# Designing a minibinder against a copper(I)-binding protein

The target, a copper(I)-binding protein from Alphaproteobacteria, posed a mixed chemical problem. Its site combined flexible methionines and polar histidines on β-strands with nearby arginines and lysines, so a binder had to cover greasy surface while accommodating charges and hydrogen-bonding groups.

Target sequence: MSLKSTLLAALAVTALGLPALAQDIDVMDAYARSASPMAKTGAAFMLINNTGDADDRLIEARSPMGKLVQLHTHIQNAEGVMKMTHVEEGFVVPAGETLVLQRGGNHVMFMGLDKGFEMGDTVPLTLVFEKSGEITLDVPVDPTRKPKEGHGKMHGSGN

Starting binder, 82 residues: PPFPDELYDLSLALEARLKLSGFSPEEQERFARIATRYFRRYAEAGPEERRRVMRAFVRSLSPEAREVLREPLEALLREVER

Computed backbone of the complex, before any changes:
């Protein structure tokens, strides 16, 4: 390869690689909790911002904590029943928008824990995005966290 | 009405335990219907009525469900006393 060919190849590689490194996905305000230290389940909640110009999709969550980690929703169905459901297709994160994982909605569910999450723990979590790839977090456990105030439709929290 | 905040975590824990314990989809759906009914009553109730509502919730479960859910149900009853 001549020097000119090498330069053209480098430019092409640079152009193809840059969009993925622009941090299109930003995970913010993550926390985890369990119902109690004796529960063998836990859940993680967070905000997932997509600053890119194309839709992405959260397709999988992984952790060494627990026997099974899944993307779930916990919302009312058409009959008014609150039911936890595995979301096998994952969650779309539309371009320029923030996906909310919150109590009474979408979340990461940890099942088959040795014990429930406790204050002071951190939970290793890998989020897998269809386009952006893997993002690894250490999620703090905060059993005192409540959903943000100012919205009452899906939240019965806190009185 | 929506669930009280402390019951969302517990609801997730109970449903997860039934799922991992191999309860049928129909049994899981029946549990969800029962839990939804009682947790909504809990949300509307005062402190003393809340204890009665949660005891009634536990009694409404099948013996198999109560056994599988023993630990999280005990946690529920402790939270109600706060």

All structures and effects described here came from computational prediction of the interface, not from measurement. Each mutant of the binder was compared with the reference, the best design up to that point.

(1) Asp9→Leu/Arg33→Leu. Binder Asp9, in helix 1, had formed salt bridges with target Arg33 and Arg103, while the binder's own Arg33, in helix 2, lay against target Val81. The mutant ranked far worse than the starting design. No reliable complex emerged, plausibly in part because leucine could not pair with the target's arginines.

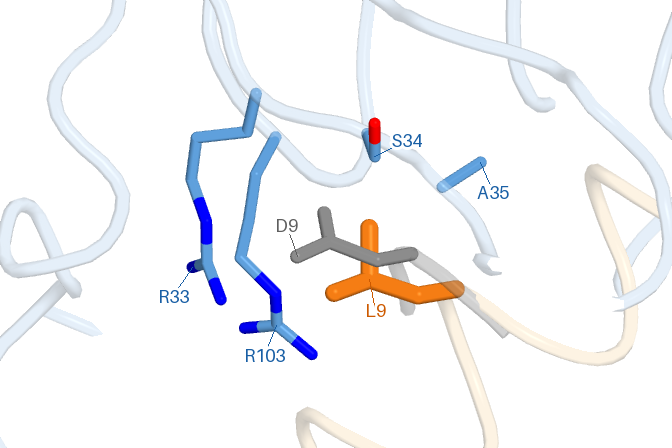
Asp9→Leu near target Arg33 and Arg103, with the old side chain gray, the new one orange and target residues blue. Throughout, dashed lines are the polar contacts of just the one model drawn; only those that persist from model to model count as bonds in the text.

(2) Leu10→Asn/Ala75→Asp. Leu10, in helix 1, had grazed target Ala35, and Ala75, in helix 4, had no steady partner. This was a far better predicted binder and became the reference. Asn10 still only grazed Ala35, but Asp75 hydrogen-bonded to target Ser36. Binder Tyr8 gained target Phe45, His74 and Arg103 as partners, while binder Leu12 lost some packing. The Ser36 bond may have anchored helix 4, although neither mutation was tested alone.

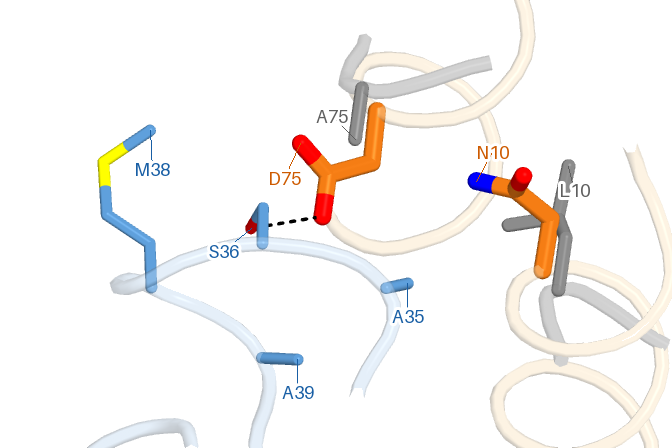
Leu10→Asn/Ala75→Asp near target Ala35 and Ser36.

(3) Tyr8→Phe/Leu12→Ile. In helix 1, Tyr8 had hydrogen-bonded to target His74 and the Gly104 backbone, and Leu12 had touched target Met109. The pair scored far below the reference. Phe8 kept the ring's packing without the hydrogen bonds, and Ile12 touched target Met84 and Met109. The missing hydroxyl was a likely cause, though β-branched isoleucine might also have suited the helix less well.

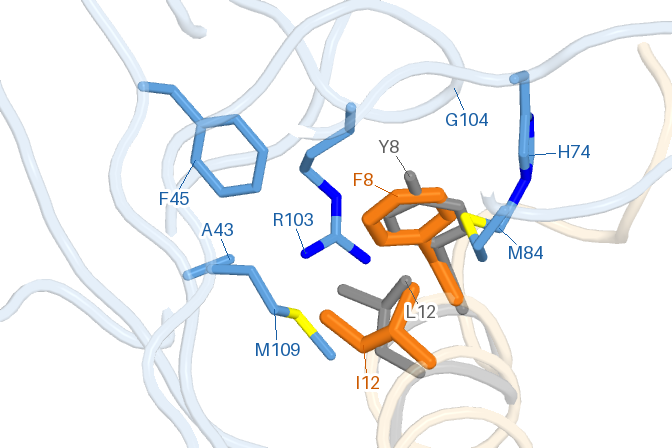
Tyr8→Phe/Leu12→Ile among target Phe45, His74, Gly104 and Met109.

(4) Leu7→Val/Glu15→Gln. Loop residue Leu7 had made no lasting target contact, whereas Glu15, in helix 1, had rested on target Met84 and hydrogen-bonded to its backbone. The mutant was predicted to bind far worse. Gln15 preserved those interactions, but binder Tyr8 lost target Phe45. Valine may have shifted the neighboring ring indirectly.

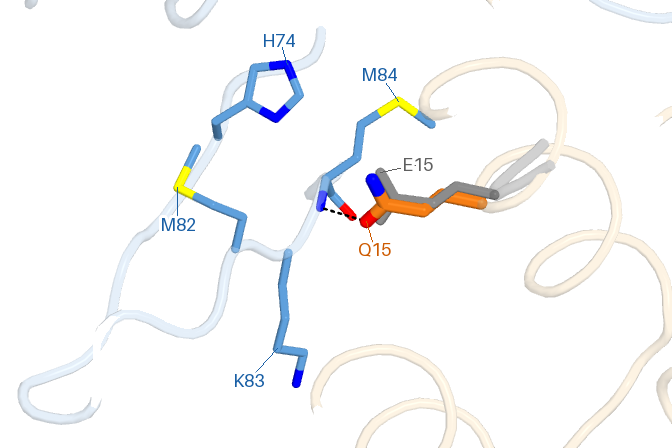
Glu15→Gln beside target Lys83 and Met84.

(5) Glu15→Gln/Leu18→Ile. Glu15 had engaged target Met84, while Leu18, further along helix 1, had no regular partner. This combination ranked better and was carried forward as the reference. Gln15 retained the Met84 interactions, Ile18 stayed clear of the target, and binder Lys19 lost contact with Met84, none of which explained the gain. Because Gln15 appeared here too, Val7 became the likelier liability in mutant 4.

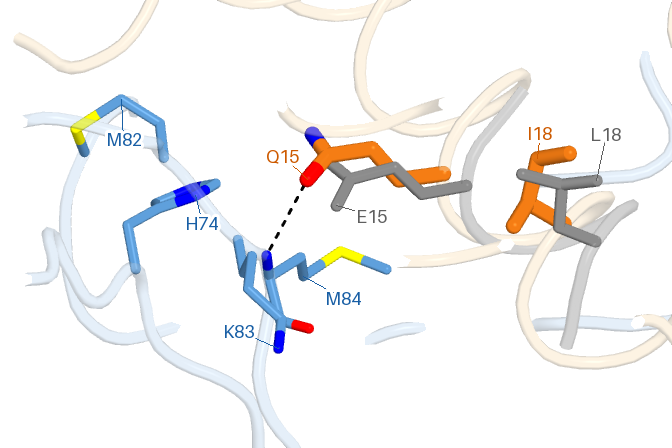
Glu15→Gln/Leu18→Ile with target His74 and Met84.

(6) Gln15→Ile/Arg40→Asn. Both old residues had hydrogen-bonded to the target backbone, Gln15 at Met84 and Arg40, from helix 2, at Gly80. The change was predicted to be very damaging. Ile15 lay against target Met84 and Met109, and Asn40 only brushed target Val81. Binder Tyr8 also lost its bond to target His74, and binder Asp9 its salt bridge to target Arg103, suggesting that helix 1 had shifted.

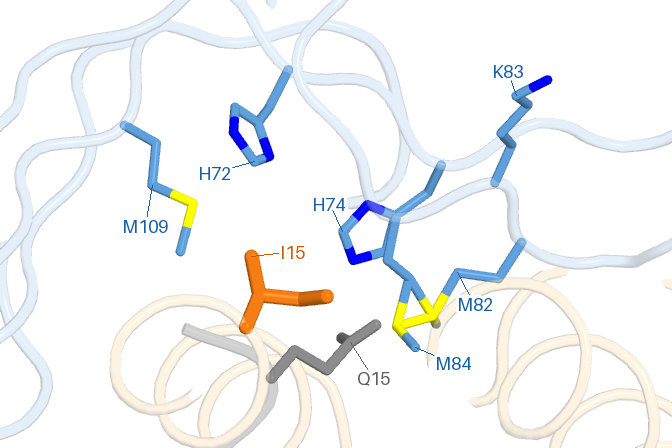
Gln15→Ile near target Met84 and Met109.

(7) Glu71→Trp/Asp75→Leu. In helix 4, Glu71 had leaned on target Lys40 and Asp75 had bonded to target Ser36. The result was a far poorer predicted binder. It could not be placed confidently, perhaps because hydrophobic side chains suited this loop's polar groups less well than the acids had.

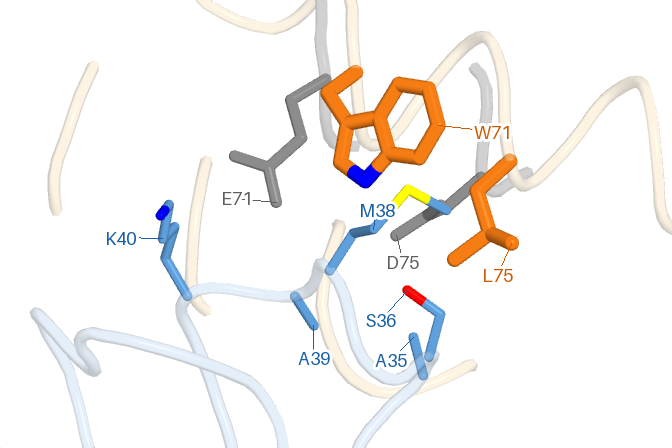
Glu71→Trp/Asp75→Leu overlaid on the reference pose, near target Ser36 and Lys40.

(8) Lys19→Leu/Asp75→Thr. Lys19, in helix 1, had contacted target His72, and Asp75 had reached target Ser36. The mutant ranked far worse. Its binding mode was unresolved. Threonine can hydrogen-bond but lacks aspartate's charge and shape, which may have mattered, as may the loss of lysine.

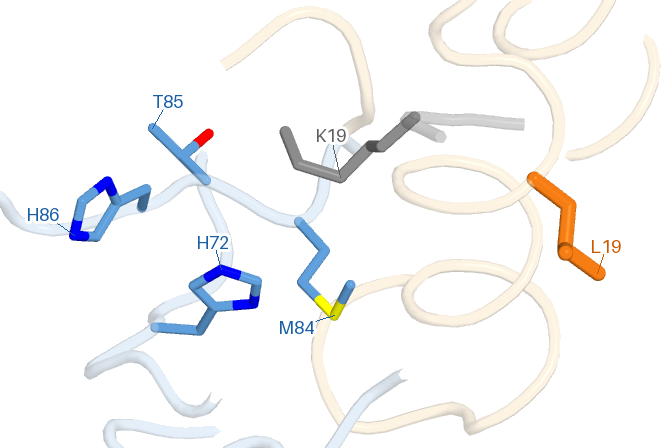
Lys19→Leu superimposed on the reference pose, near target His72 and Met84.

(9) Glu71→Pro/Asp75→Glu. The original acids had met target Lys40 and Ser36, respectively. This mutant scored far below the reference. No trustworthy contacts could be read. Proline might have disrupted helix 4, or the longer glutamate might have misplaced its carboxylate despite conserving the charge.

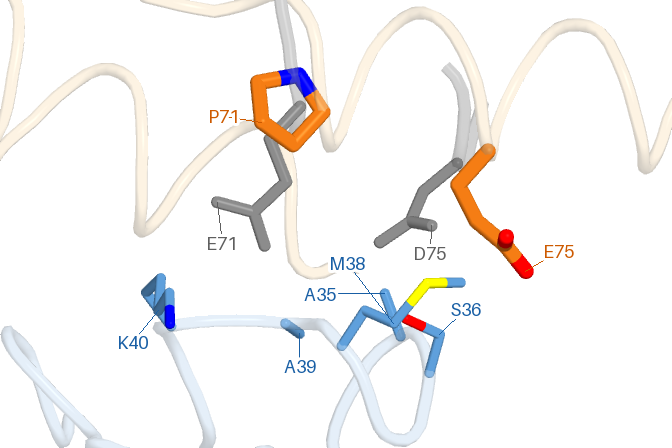
Glu71→Pro/Asp75→Glu mapped onto the reference pose, beside target Ser36 and Lys40.

(10) Ile18→Ala/Asp75→Phe. Ile18 had lacked a steady target partner, while Asp75 had bonded to target Ser36. Predicted binding was far worse. The complex was uncertain, but phenylalanine could not have supplied that hydrogen bond, and alanine may have loosened the binder's own packing.

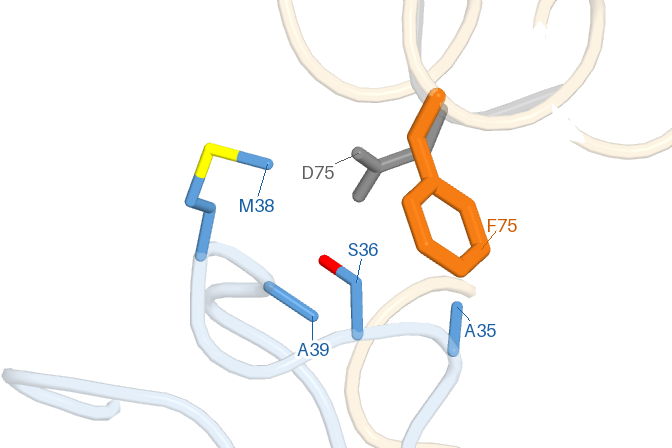
Asp75→Phe overlaid on the reference pose, near target Ser36 and Met38.

(11) Pro2→Glu/Lys19→Leu. Pro2, in the opening loop, had nestled against target His74, Met82 and Gly104, and Lys19 against target His72. The pair was predicted to be strongly damaging. No convincing arrangement was found. A flexible acid may have fitted poorly where proline's ring had sat, although Leu19, shared with mutant 8, was also suspect.

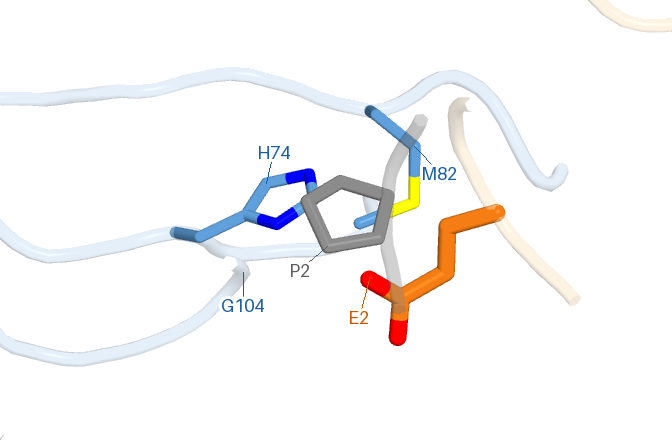
Pro2→Glu with target His74, Met82 and Gly104.

(12) Pro2→Ser/Leu12→Asp. Pro2 had covered the patch around target Met82, and Leu12 had touched target His107 and Met109. The mutant ranked far worse. Ser2 made no steady contact, and although Asp12 hydrogen-bonded to target His74, binder Asp5 lost its bonds to target Arg103 and binder Tyr8 left target Phe45. Lost proline packing and a charge among methionines were both plausible costs.

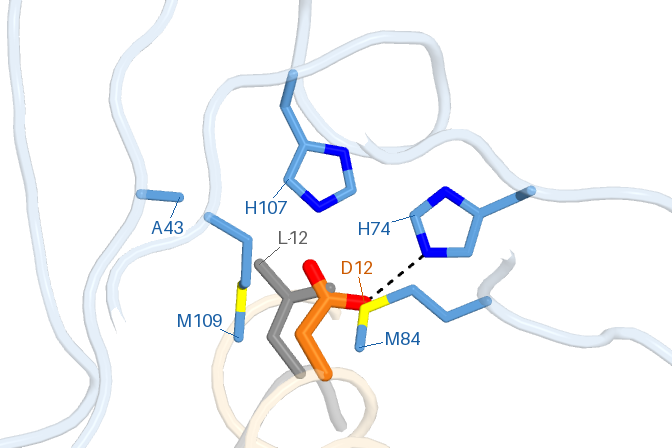
Leu12→Asp among target His74, Met84, His107 and Met109.

(13) Asp5→Glu/Ala32→Tyr. Loop residue Asp5 had held target Arg103 through a salt bridge and a backbone hydrogen bond, and touched target Pro147. Ala32, in helix 2, had sat against target Lys83. This was a much poorer predicted binder. Its placement was unreliable; either larger side chain might have upset a close fit.

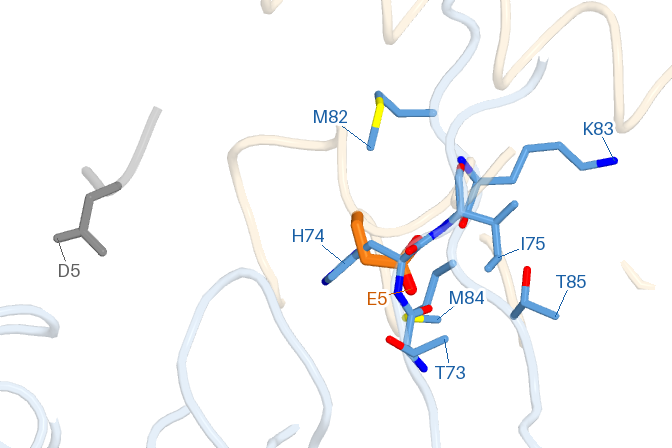
Asp5→Glu superimposed on the reference pose, with target His74, Met82 and Lys83 drawn.

(14) Pro2→Glu/Leu12→Glu. Pro2 had contacted target His74, Met82 and Gly104, and Leu12 target His107 and Met109. The mutant scored far below the reference. Glu2 merely skimmed target Gln76, while Glu12 hydrogen-bonded to both histidines. As in mutant 12, new polar bonds apparently could not repay the lost packing or the cost of stripping water from an acid.

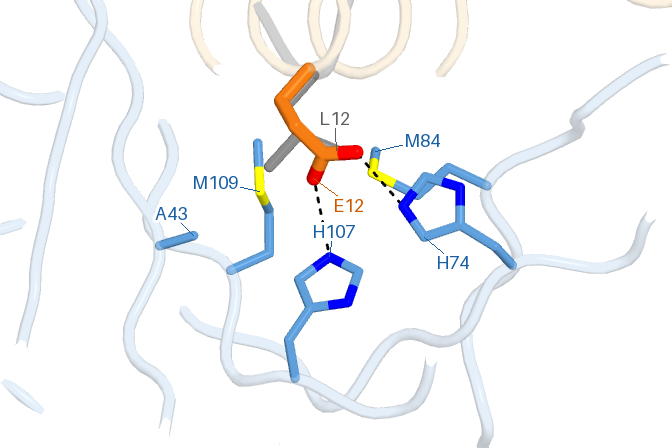
Leu12→Glu near target His74, His107 and Met109.

(15) Gln15→Met/Thr36→Ser. Gln15 had bonded to the backbone of target Met84. Thr36, in helix 2, had bonded to that of target Met82 and touched target Val81. The pair was predicted to be tolerated, ranking about level with the reference, which was retained. Met15 kept only the Met84 packing, and Ser36 only the hydrogen bond. Position 15's hydrogen bond thus seemed dispensable, pointing to isoleucine's shape or the loss of Arg40 in mutant 6.

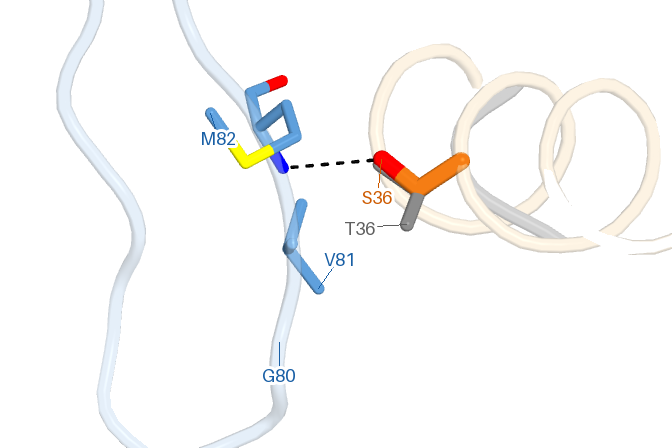
Thr36→Ser beside target Val81 and Met82.

(16) Tyr8→Leu/Ala16→Tyr. Tyr8 had lain among target Phe45, His74, Arg103 and Gly104, and Ala16, in helix 1, against target Met111. The mutant was predicted to bind far worse. It yielded no dependable complex. Leucine lacked both ring and hydroxyl, and a tyrosine at position 16 may have crowded the interface.

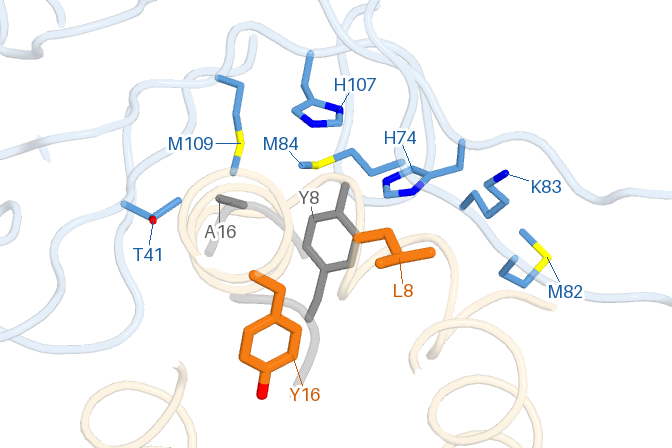
Tyr8→Leu/Ala16→Tyr mapped onto the reference pose, with target Thr41, His74 and Met109.

(17) Asn10→Leu/Asp75→Ala. Asn10 had grazed target Ala35, and Asp75 had bonded to target Ser36. Restoring the starting residues ranked far worse. Leu10 remained peripheral, Ala75 made no steady contact, and binder Asp9 lost target Ser34. This mirrored mutant 2 and again suggested a role for the Ser36 bond, without separating the two positions.

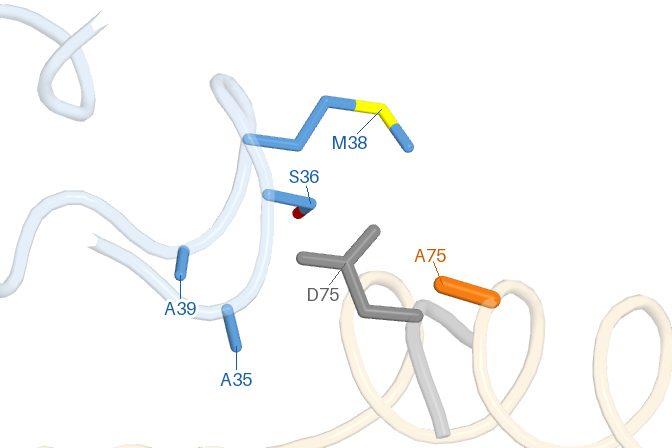
Asp75→Ala near target Ala35 and Ser36.

The best design was mutant 5, which carried Leu10→Asn/Glu15→Gln/Leu18→Ile/Ala75→Asp. It ranked far better than the start and had a confidently predicted interface.

Final sequence: PPFPDELYDNSLALQARIKLSGFSPEEQERFARIATRYFRRYAEAGPEERRRVMRAFVRSLSPEAREVLREPLEDLLREVER

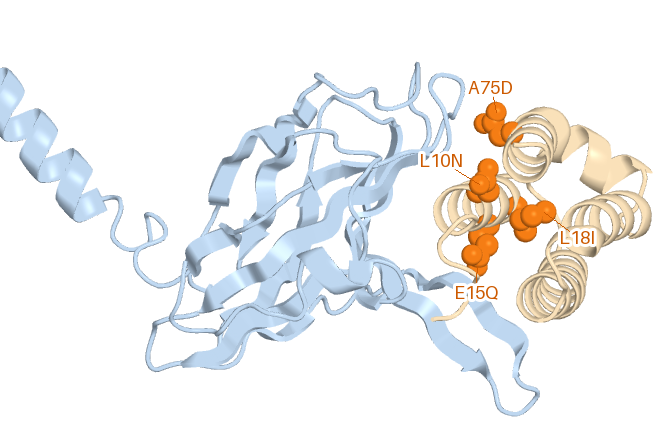
The final complex, with the target pale blue, the binder pale orange and side chains that differ from the start as orange spheres.

The predictions favored a binder whose helix 1 offered tyrosine at position 8, with a ring to pack and a hydroxyl to hydrogen-bond near target His74 and Gly104. Nonpolar Pro2, Phe3, Leu12, Ala16 and Leu20 covered the target's methionines. Around them, binder Asp5 and Asp9 paired with target arginines, Thr36 and Arg40 bonded to the target backbone, and Asp75, introduced alongside Asn10, reached target Ser36. Position 15 accepted glutamine against target Met84, or methionine when accompanied by Ser36.

The predictions disfavored mutants that replaced Asp75 or Tyr8, exchanged Pro2 for a polar residue, put an acid at position 12, enlarged Ala16 or Ala32, or traded charged contacts for hydrophobic ones. Because the mutations came in pairs, each single-position preference remained an inference.